The target is a DUF3168 domain-containing protein from Pseudomonas, possibly just one domain of it. Its binding site is a largely hydrophobic stretch of β-sheet with a helix running alongside. Every structure and outcome here was computed, and nothing was measured.

Target sequence: MSRSLCLTREYLGVTTRIECAVLPLAGDQGLWTLICIAGMSARQPSAIKAQGPFHGPLVVEEILDEIAESLAGQGYGACNEPLIWRVHAQAELRRLNGDSGHSRVVHLSWPES

Starting minibinder, 83 residues: VRLFAGSRFAREIFERYAREIDRLVRESEGLSAEEVRARAARFAARAEREIAREPSERRRAIGRELLWFQLVVLEVYLEARER

Predicted complex (target, then binder):
């Protein structure tokens, strides 16, 4: 459904983990977000960032591709493990969908699947 | 997967930001985490102004994300140092 990415790098004596997801926003308006979560591997995340809204998933996927290429150039390697911070990504998505202040039609529910 | 016309943009700014974070780590010996974060905040403010001058919203989004990743690297380092 939505694209996600997991990257890790060992740097300065720690393993840094980055998980990114391309996710639709609620309200069926064709709006999408990029949510990135980072921290030490096997720990609670240190930081979470959402960018958006974007019109459609393809532009977000292109942004993520360029970001991933840049991270690979810094020594990040893919991890083929299941995402460990999915709960945090979902919580951030819920916050974004509730922070609009607009009518219920736009941002009051979990985004369309 | 698609190649962006802005690959050179992303590479150049990310490498510059990485060098700044490496410098902050090297200079951090003997400084509190709060002092290092204050220096990082000044760097971030300069970088954000540079990114804001990009005419493309797509490039601004890429720049903001890449800056954020580098700031997170510093934060992870500071968290590890506390152990």
């Amino acid at each position: 459904m939505s694209r996600s990415l997991c990257l890790t790098r060992e740097y300065l004596g720690v393993t840094t983990r980055i998980e990114c997801a391309v996710l639709p926003l609620a309200g069926d308006q064709g709006l999408w977000t990029l949510i990135c979560i980072a921290g030490m591997s096997a720990r609670q995340p240190s930081a979470i960032k959402a960018q958006g809204p974007f019109h459609g998933p393809l532009v977000v996927e292109e942004i993520l591709d360029e970001i991933a290429e840049s991270l690979a150039g810094q020594g990040y390697g893919a991890c083929n493990e299941p995402l460990i911070w999915r709960v945090h990504a979902q919580a951030e998505l819920r916050r974004l969908n509730g922070d609009s202040g607009h009518s219920r039609v736009v941002h009051l529910s979990w985004p369309e699947s | 997967v698609r190649l962006f016309a802005g690959s050179r943009f992303a590479r150049e700014i990310f490498e510059r930001y990485a060098r700044e974070i490496d410098r902050l780590v090297r200079e951090s010996e003997g400084l509190s985490a709060e002092e290092v974060r204050a220096r990082a905040a000044r760097f971030a403010a300069r970088a954000e102004r540079e990114i804001a001058r990009e005419p493309s919203e797509r490039r601004r989004a890429i720049g903001r994300e890449l800056l954020w990743f580098q700031l997170v690297v510093l934060e992870v380092y500071l968290e590890a140092r506390e152990r």

The binder laid its third helix across the site, with its first helix along the edge. Swaps always refer to binder residues.

Trial 1 made S7→K/V25→Y/W68→L in the starting design. S7 had a backbone hydrogen bond with target E66, V25 touched target L12, and W68 covered target C36, I37, A38, A47, I48 and K49. The variant ranked far worse. K7 formed a salt bridge with target E69 and Y25 kept its neighbor, but L68 reached only target A47 and K49. Losing the broad indole ring was probably the main cost.

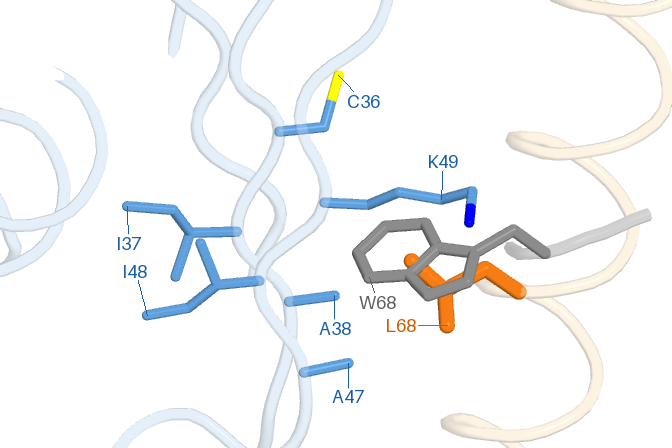
W68→L near target C36, A38, A47 and K49, with the old side chain gray, the new one orange and target residues blue. Here and below, any dashes link polar atoms that lie close in one sampled model; the description keeps to bonds found in a majority of the models.

Trial 2 tried D22→E/V25→L in the first helix, where D22 hydrogen-bonded to target Y11 and V25 rested on target L12. It came out behind in the prediction. E22 paired with target R9, and L25 shifted to target Y11. Binder W68 and F69 also lost some packing, so the longer side chains may have nudged the central helix.

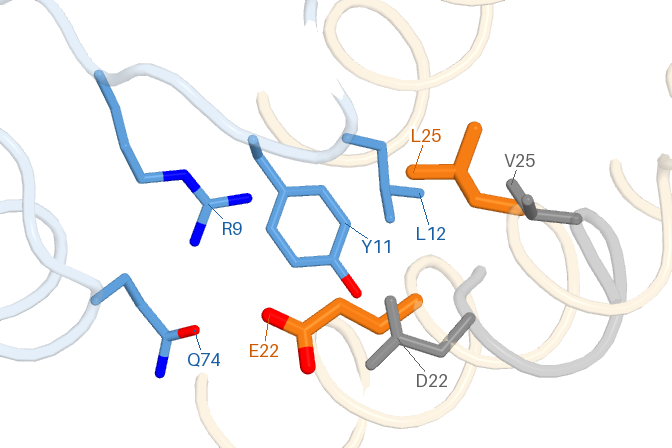
D22→E/V25→L beside target R9, Y11 and L12.

Trial 3 combined F14→L/W68→Y/V72→F. F14 lay against target S70, L71 and Q74, while W68 and V72 shared target A38 on the sheet. The set was predicted to destabilize the complex severely, and no reliable binding arrangement emerged. A smaller ring at 68 and extra bulk at 72 might have spoiled the fit.

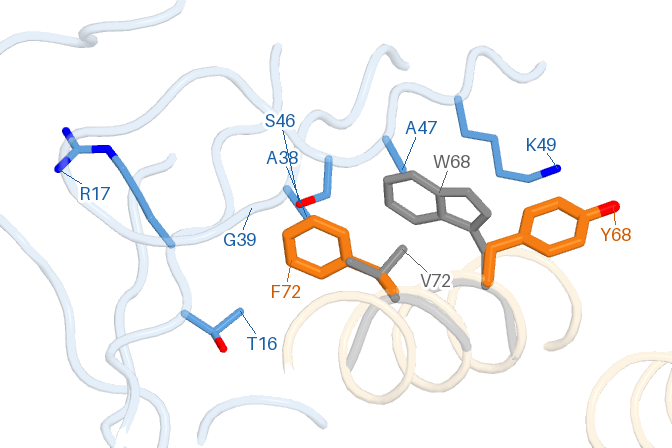
W68→Y/V72→F laid onto the earlier design's pose, near target A38, A47 and K49.

Trial 4 was the single swap E65→F. The glutamate touched target C36, K49 and I67 and hydrogen-bonded to target Q51. This ranked better and became the best design so far. F65 settled among target I18, C36, I67 and L71, between sheet and helix. That greasy pocket likely suited a phenyl ring better than a carboxylate, which is costly to bury.

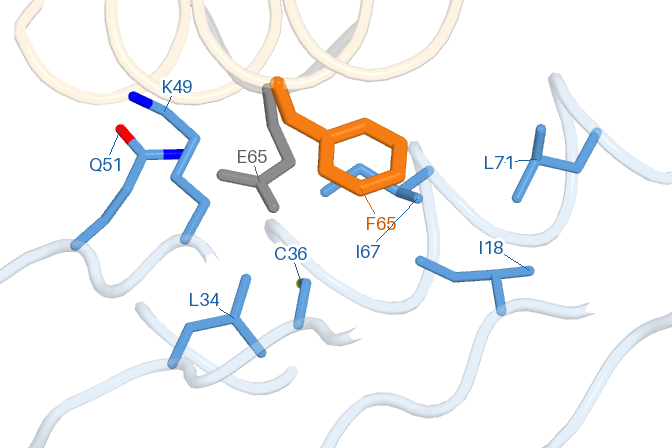
E65→F among target I18, C36, I67 and L71.

Trial 5 added E57→G/W68→Q to that design. E57 only grazed target F54, whereas W68 spanned the target's strands. The pair was expected to reduce affinity sharply. G57 had no lasting contact, and Q68 touched just target K49 and W110. A polar amide probably could not replace the indole's surface, and glycine may also have weakened the helix.

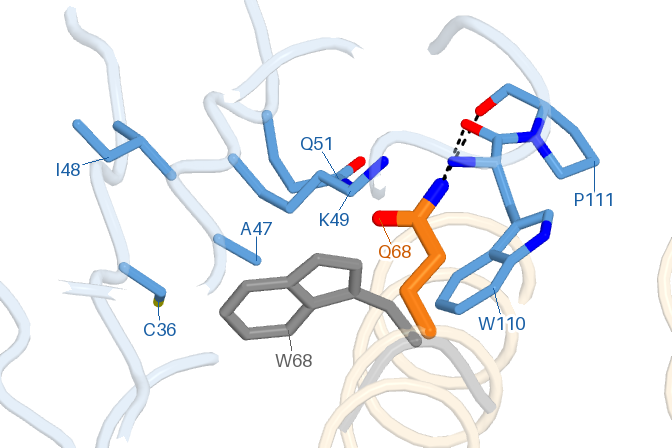
W68→Q with target C36, A47, K49 and W110.

In trial 6, R58→Q/F69→M replaced an arginine salt-bridged to target E62 and E66 and a ring touching target T16, I18, A38, L71 and Y76. It ranked worse than the best design so far. Q58 retained only target I63, and M69 only target I18 and Y76. Either the lost charge pairing or the thinner packing could have been responsible.

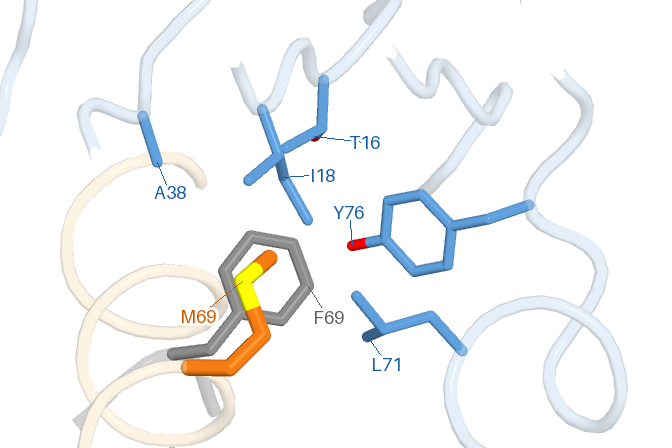
F69→M near target I18, L71 and Y76.

Trial 7, R64→E/F69→W, changed the same ring along with an arginine that hydrogen-bonded to target Q51. The prediction put it far behind. E64 hardly reached the target, while W69 sat against target I18, L71 and Y76. Charge reversal may have hurt, or the larger ring may have crowded binder W68, which slipped off target I37.

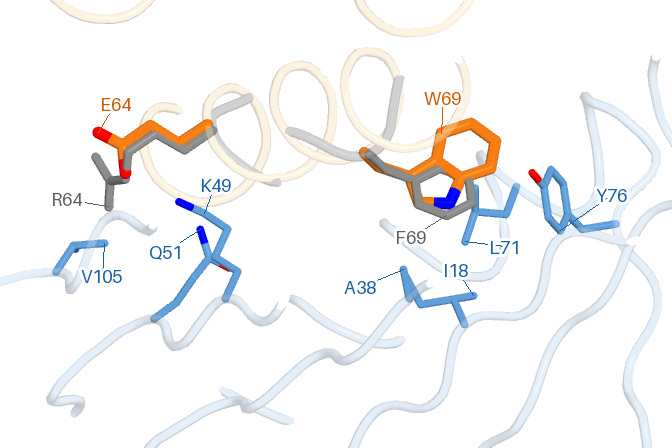
R64→E/F69→W with target I18, K49, Q51, L71 and Y76.

Trial 8 made F4→N/F65→W/V72→K. F4 had no regular partner, F65 occupied the pocket, and V72 touched target A38. A large drop in affinity was predicted. W65 lost target I18 and L71 and lay toward target K49 and Q51, K72 met target A47, and N4 brushed target E66. Tryptophan was plausibly too large for the pocket, though lysine on a nonpolar patch could also have been costly.

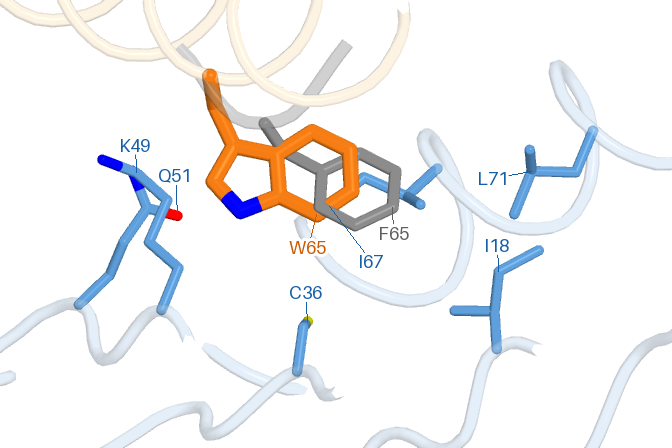
F65→W among target I18, C36, K49, Q51 and L71.

Trial 9 tested S7→N/E79→Y at the edges, where S7 now hydrogen-bonded to target E69 and E79 skimmed target S46. The ranking hardly moved. N7 touched target E66, and Y79 lay on target M40 and R43, hydrogen-bonding to the latter. These contacts were perhaps too exposed to add much.

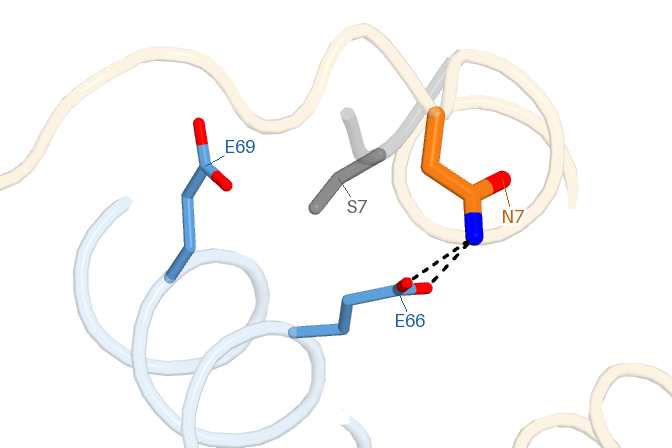
S7→N beside target E66 and E69.

Trial 10 introduced F69→L/V76→E. F69 stretched from target T16 to L71, and V76 rested on target V14, G39 and M40. The pair was predicted to stabilize the complex and was carried forward. L69 kept target I18, L71 and Y76, while E76 hydrogen-bonded to target T16, S46 and the M40 backbone. Compact leucine may have fitted more comfortably than a ring or a flexible methionine, but neither swap was tested alone.

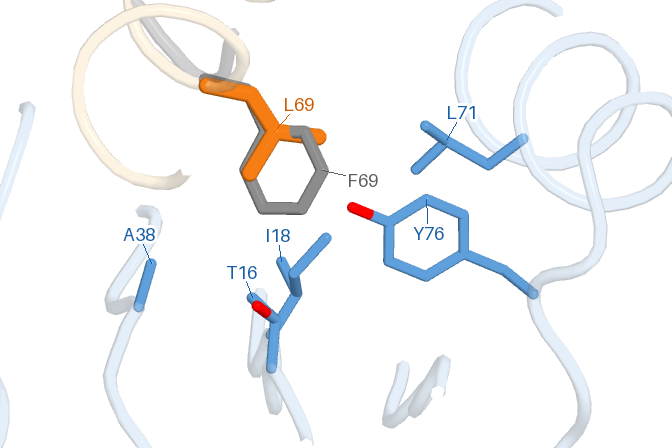
F69→L with target T16, I18, L71 and Y76.

Trial 11 brought in F14→L/I21→L/L66→F. F14 touched target L71, Q74 and Y76, I21 had no consistent contact, and L66 just reached target S70 and L71. This came out ahead in the prediction, becoming the best design so far. F66 pressed against target I67, S70 and L71, L14 met target S70, L71 and Q74, and L21 grazed target Y11 and L12. Fuller coverage of the target helix by F66 is a plausible explanation, although the swaps were not separated.

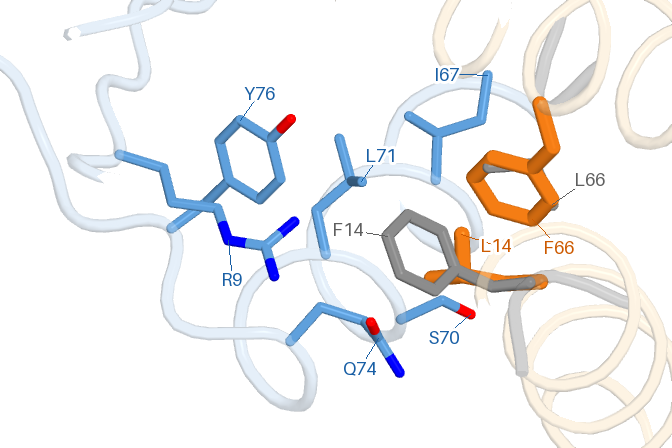
F14→L/L66→F along target I67, S70, L71 and Q74.

Trial 12 applied R59→I/E76→Q. R59 had no steady partner, and E76 hydrogen-bonded to target T16 and the M40 backbone. Predicted affinity was essentially unchanged. I59 stayed out of contact, and Q76 bonded to target T16 and the G39 backbone, suggesting that the negative charge was dispensable.

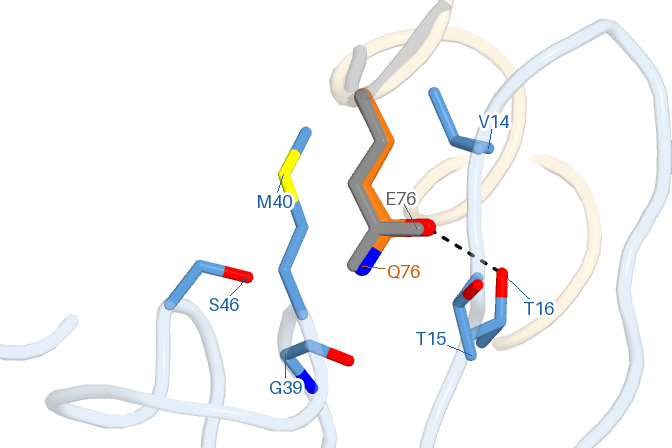
E76→Q near target T16, G39 and M40.

In trial 13, G6→S/I62→V altered two neighbors of target E66, the glycine only a marginal one. It ranked about level. S6 made no lasting contact and V62 touched target I63 and E66, so a smaller branched side chain apparently sufficed.

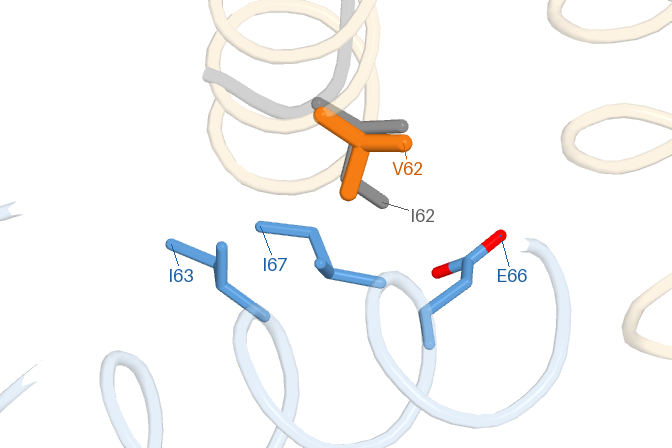
I62→V beside target I63, E66 and I67.

Trial 14 used G6→K/R58→H. G6 sat near target E66, and R58 salt-bridged to that glutamate while touching target I63. The result was a near tie. K6 leaned on target E66, and H58 hydrogen-bonded to it while touching target E62 and I63, which may have made up for the salt bridge.

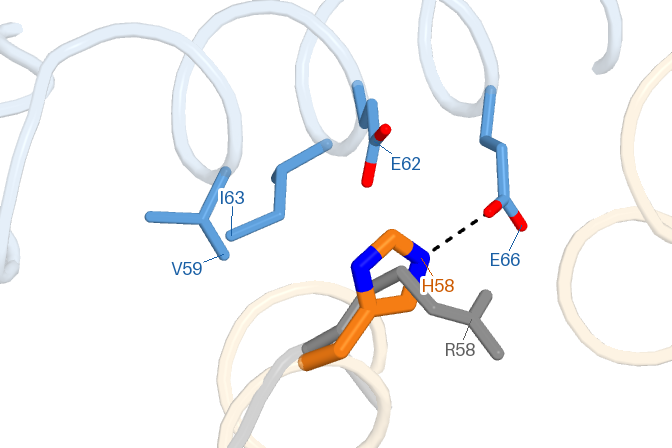
R58→H with target E62, I63 and E66.

Trial 15 made R60→H/E76→K, where R60 brushed target E112 and E76 bonded to target T16 and M40. No real change in affinity was expected. H60 lost touch, while K76 lay on target M40 and hydrogen-bonded to target S46. This patch seemed to accept either charge.

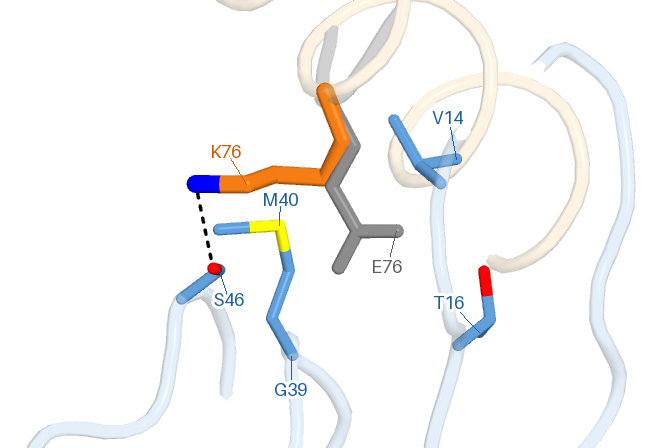
E76→K near target T16, M40 and S46.

Trial 16 combined I62→K/F66→N/W68→V. I62 touched target E66, F66 covered target I67, S70 and L71, and W68 lay across the sheet. It ranked far worse, with no dependable placement on the target. Stripping hydrophobic surface from both the helix and sheet contacts probably left too little to hold the binder.

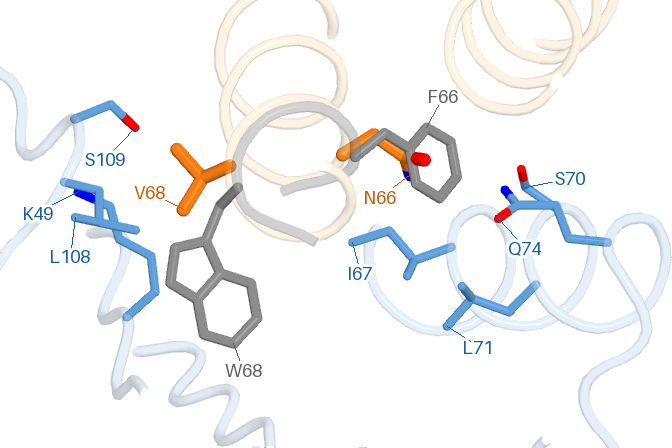
F66→N/W68→V with target K49, I67, S70 and L71.

Trial 17 tried S7→R/L14→Q/E76→V. S7 skimmed target E66 and E69, L14 touched target S70, L71 and Q74, and E76 bonded to target T16 and M40. The prediction came out about even. R7 paired with target E69, Q14 hydrogen-bonded to target S70, and V76 regained its original contacts. That hints that F69→L mattered more in trial 10, although the other swaps here could have masked a loss.

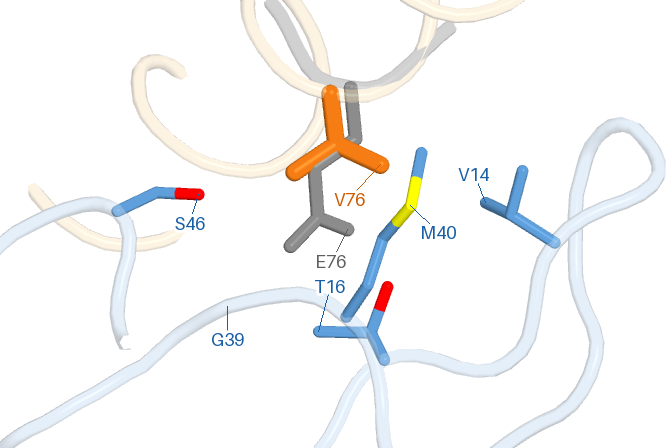
E76→V beside target V14, T16, G39 and M40.

Trial 18, S7→A/L14→S, shrank the same two residues facing the target helix. Modelled stability stayed much the same. A7 had no regular contact, and S14 made only a backbone hydrogen bond with target Q74, so side-chain packing at 14 appeared optional in this design.

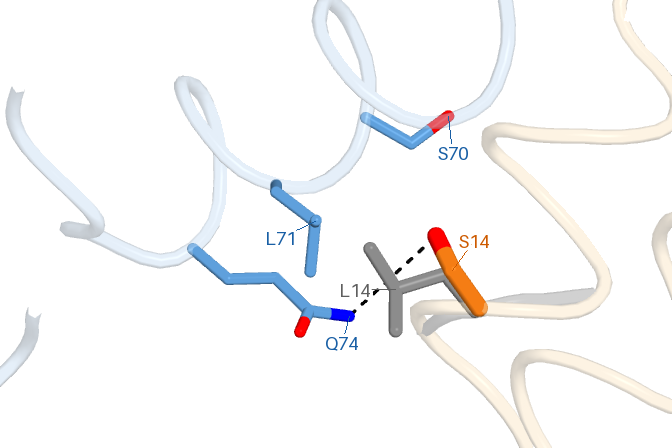
L14→S near target S70, L71 and Q74.

Trial 19 made D22→E alone, lengthening the residue hydrogen-bonded to target Y11. It ranked about the same. E22 only grazed that tyrosine, implying that the bond contributed little. This points toward V25→L as the trouble in trial 2, though the surrounding design differed.

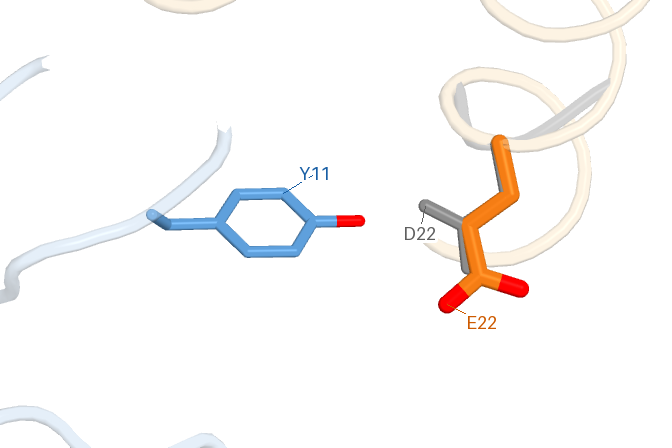
D22→E beside target Y11.

The overall best was the design from trial 11, which carried F14→L/I21→L/E65→F/L66→F/F69→L/V76→E. It ranked far better than the start, with a confidently predicted interface.

Final sequence: VRLFAGSRFAREILERYARELDRLVRESEGLSAEEVRARAARFAARAEREIAREPSERRRAIGRFFLWLQLVVLEEYLEARER

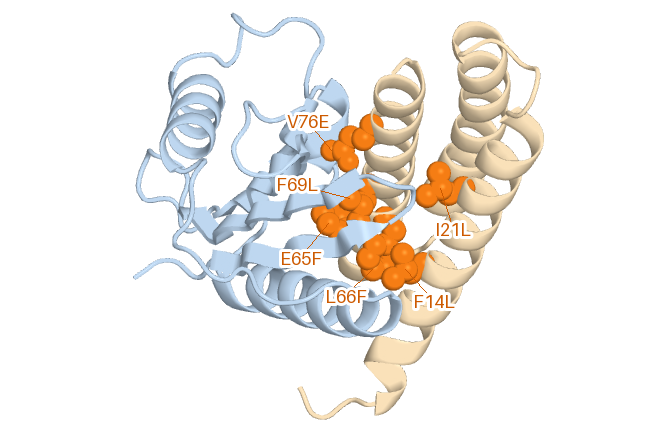
The whole final complex, with the target pale blue, the binder pale orange and side chains that differ from the start as orange spheres.

The predictions favor a binder whose third helix carries a well-fitted hydrophobic cluster. That means tryptophan at 68 across the sheet and phenylalanine at 65 in the pocket formed by target I18, C36, I67 and L71, the only gain traced to a single swap. Beside them, the favored combination has phenylalanine at 66 on the target helix and a compact leucine at 69.

The rim looks more forgiving. Binder position 58 did well with arginine or histidine engaging target E66, position 76 accepted nonpolar, polar and charged side chains, and 7 and 14 could vary widely. The predictions argue against replacing W68, putting tryptophan at 65 or 69, adding bulk or charge at 72, reversing the charge at 64, or making 62 and 66 polar, though each of those warnings comes from swaps made in combination.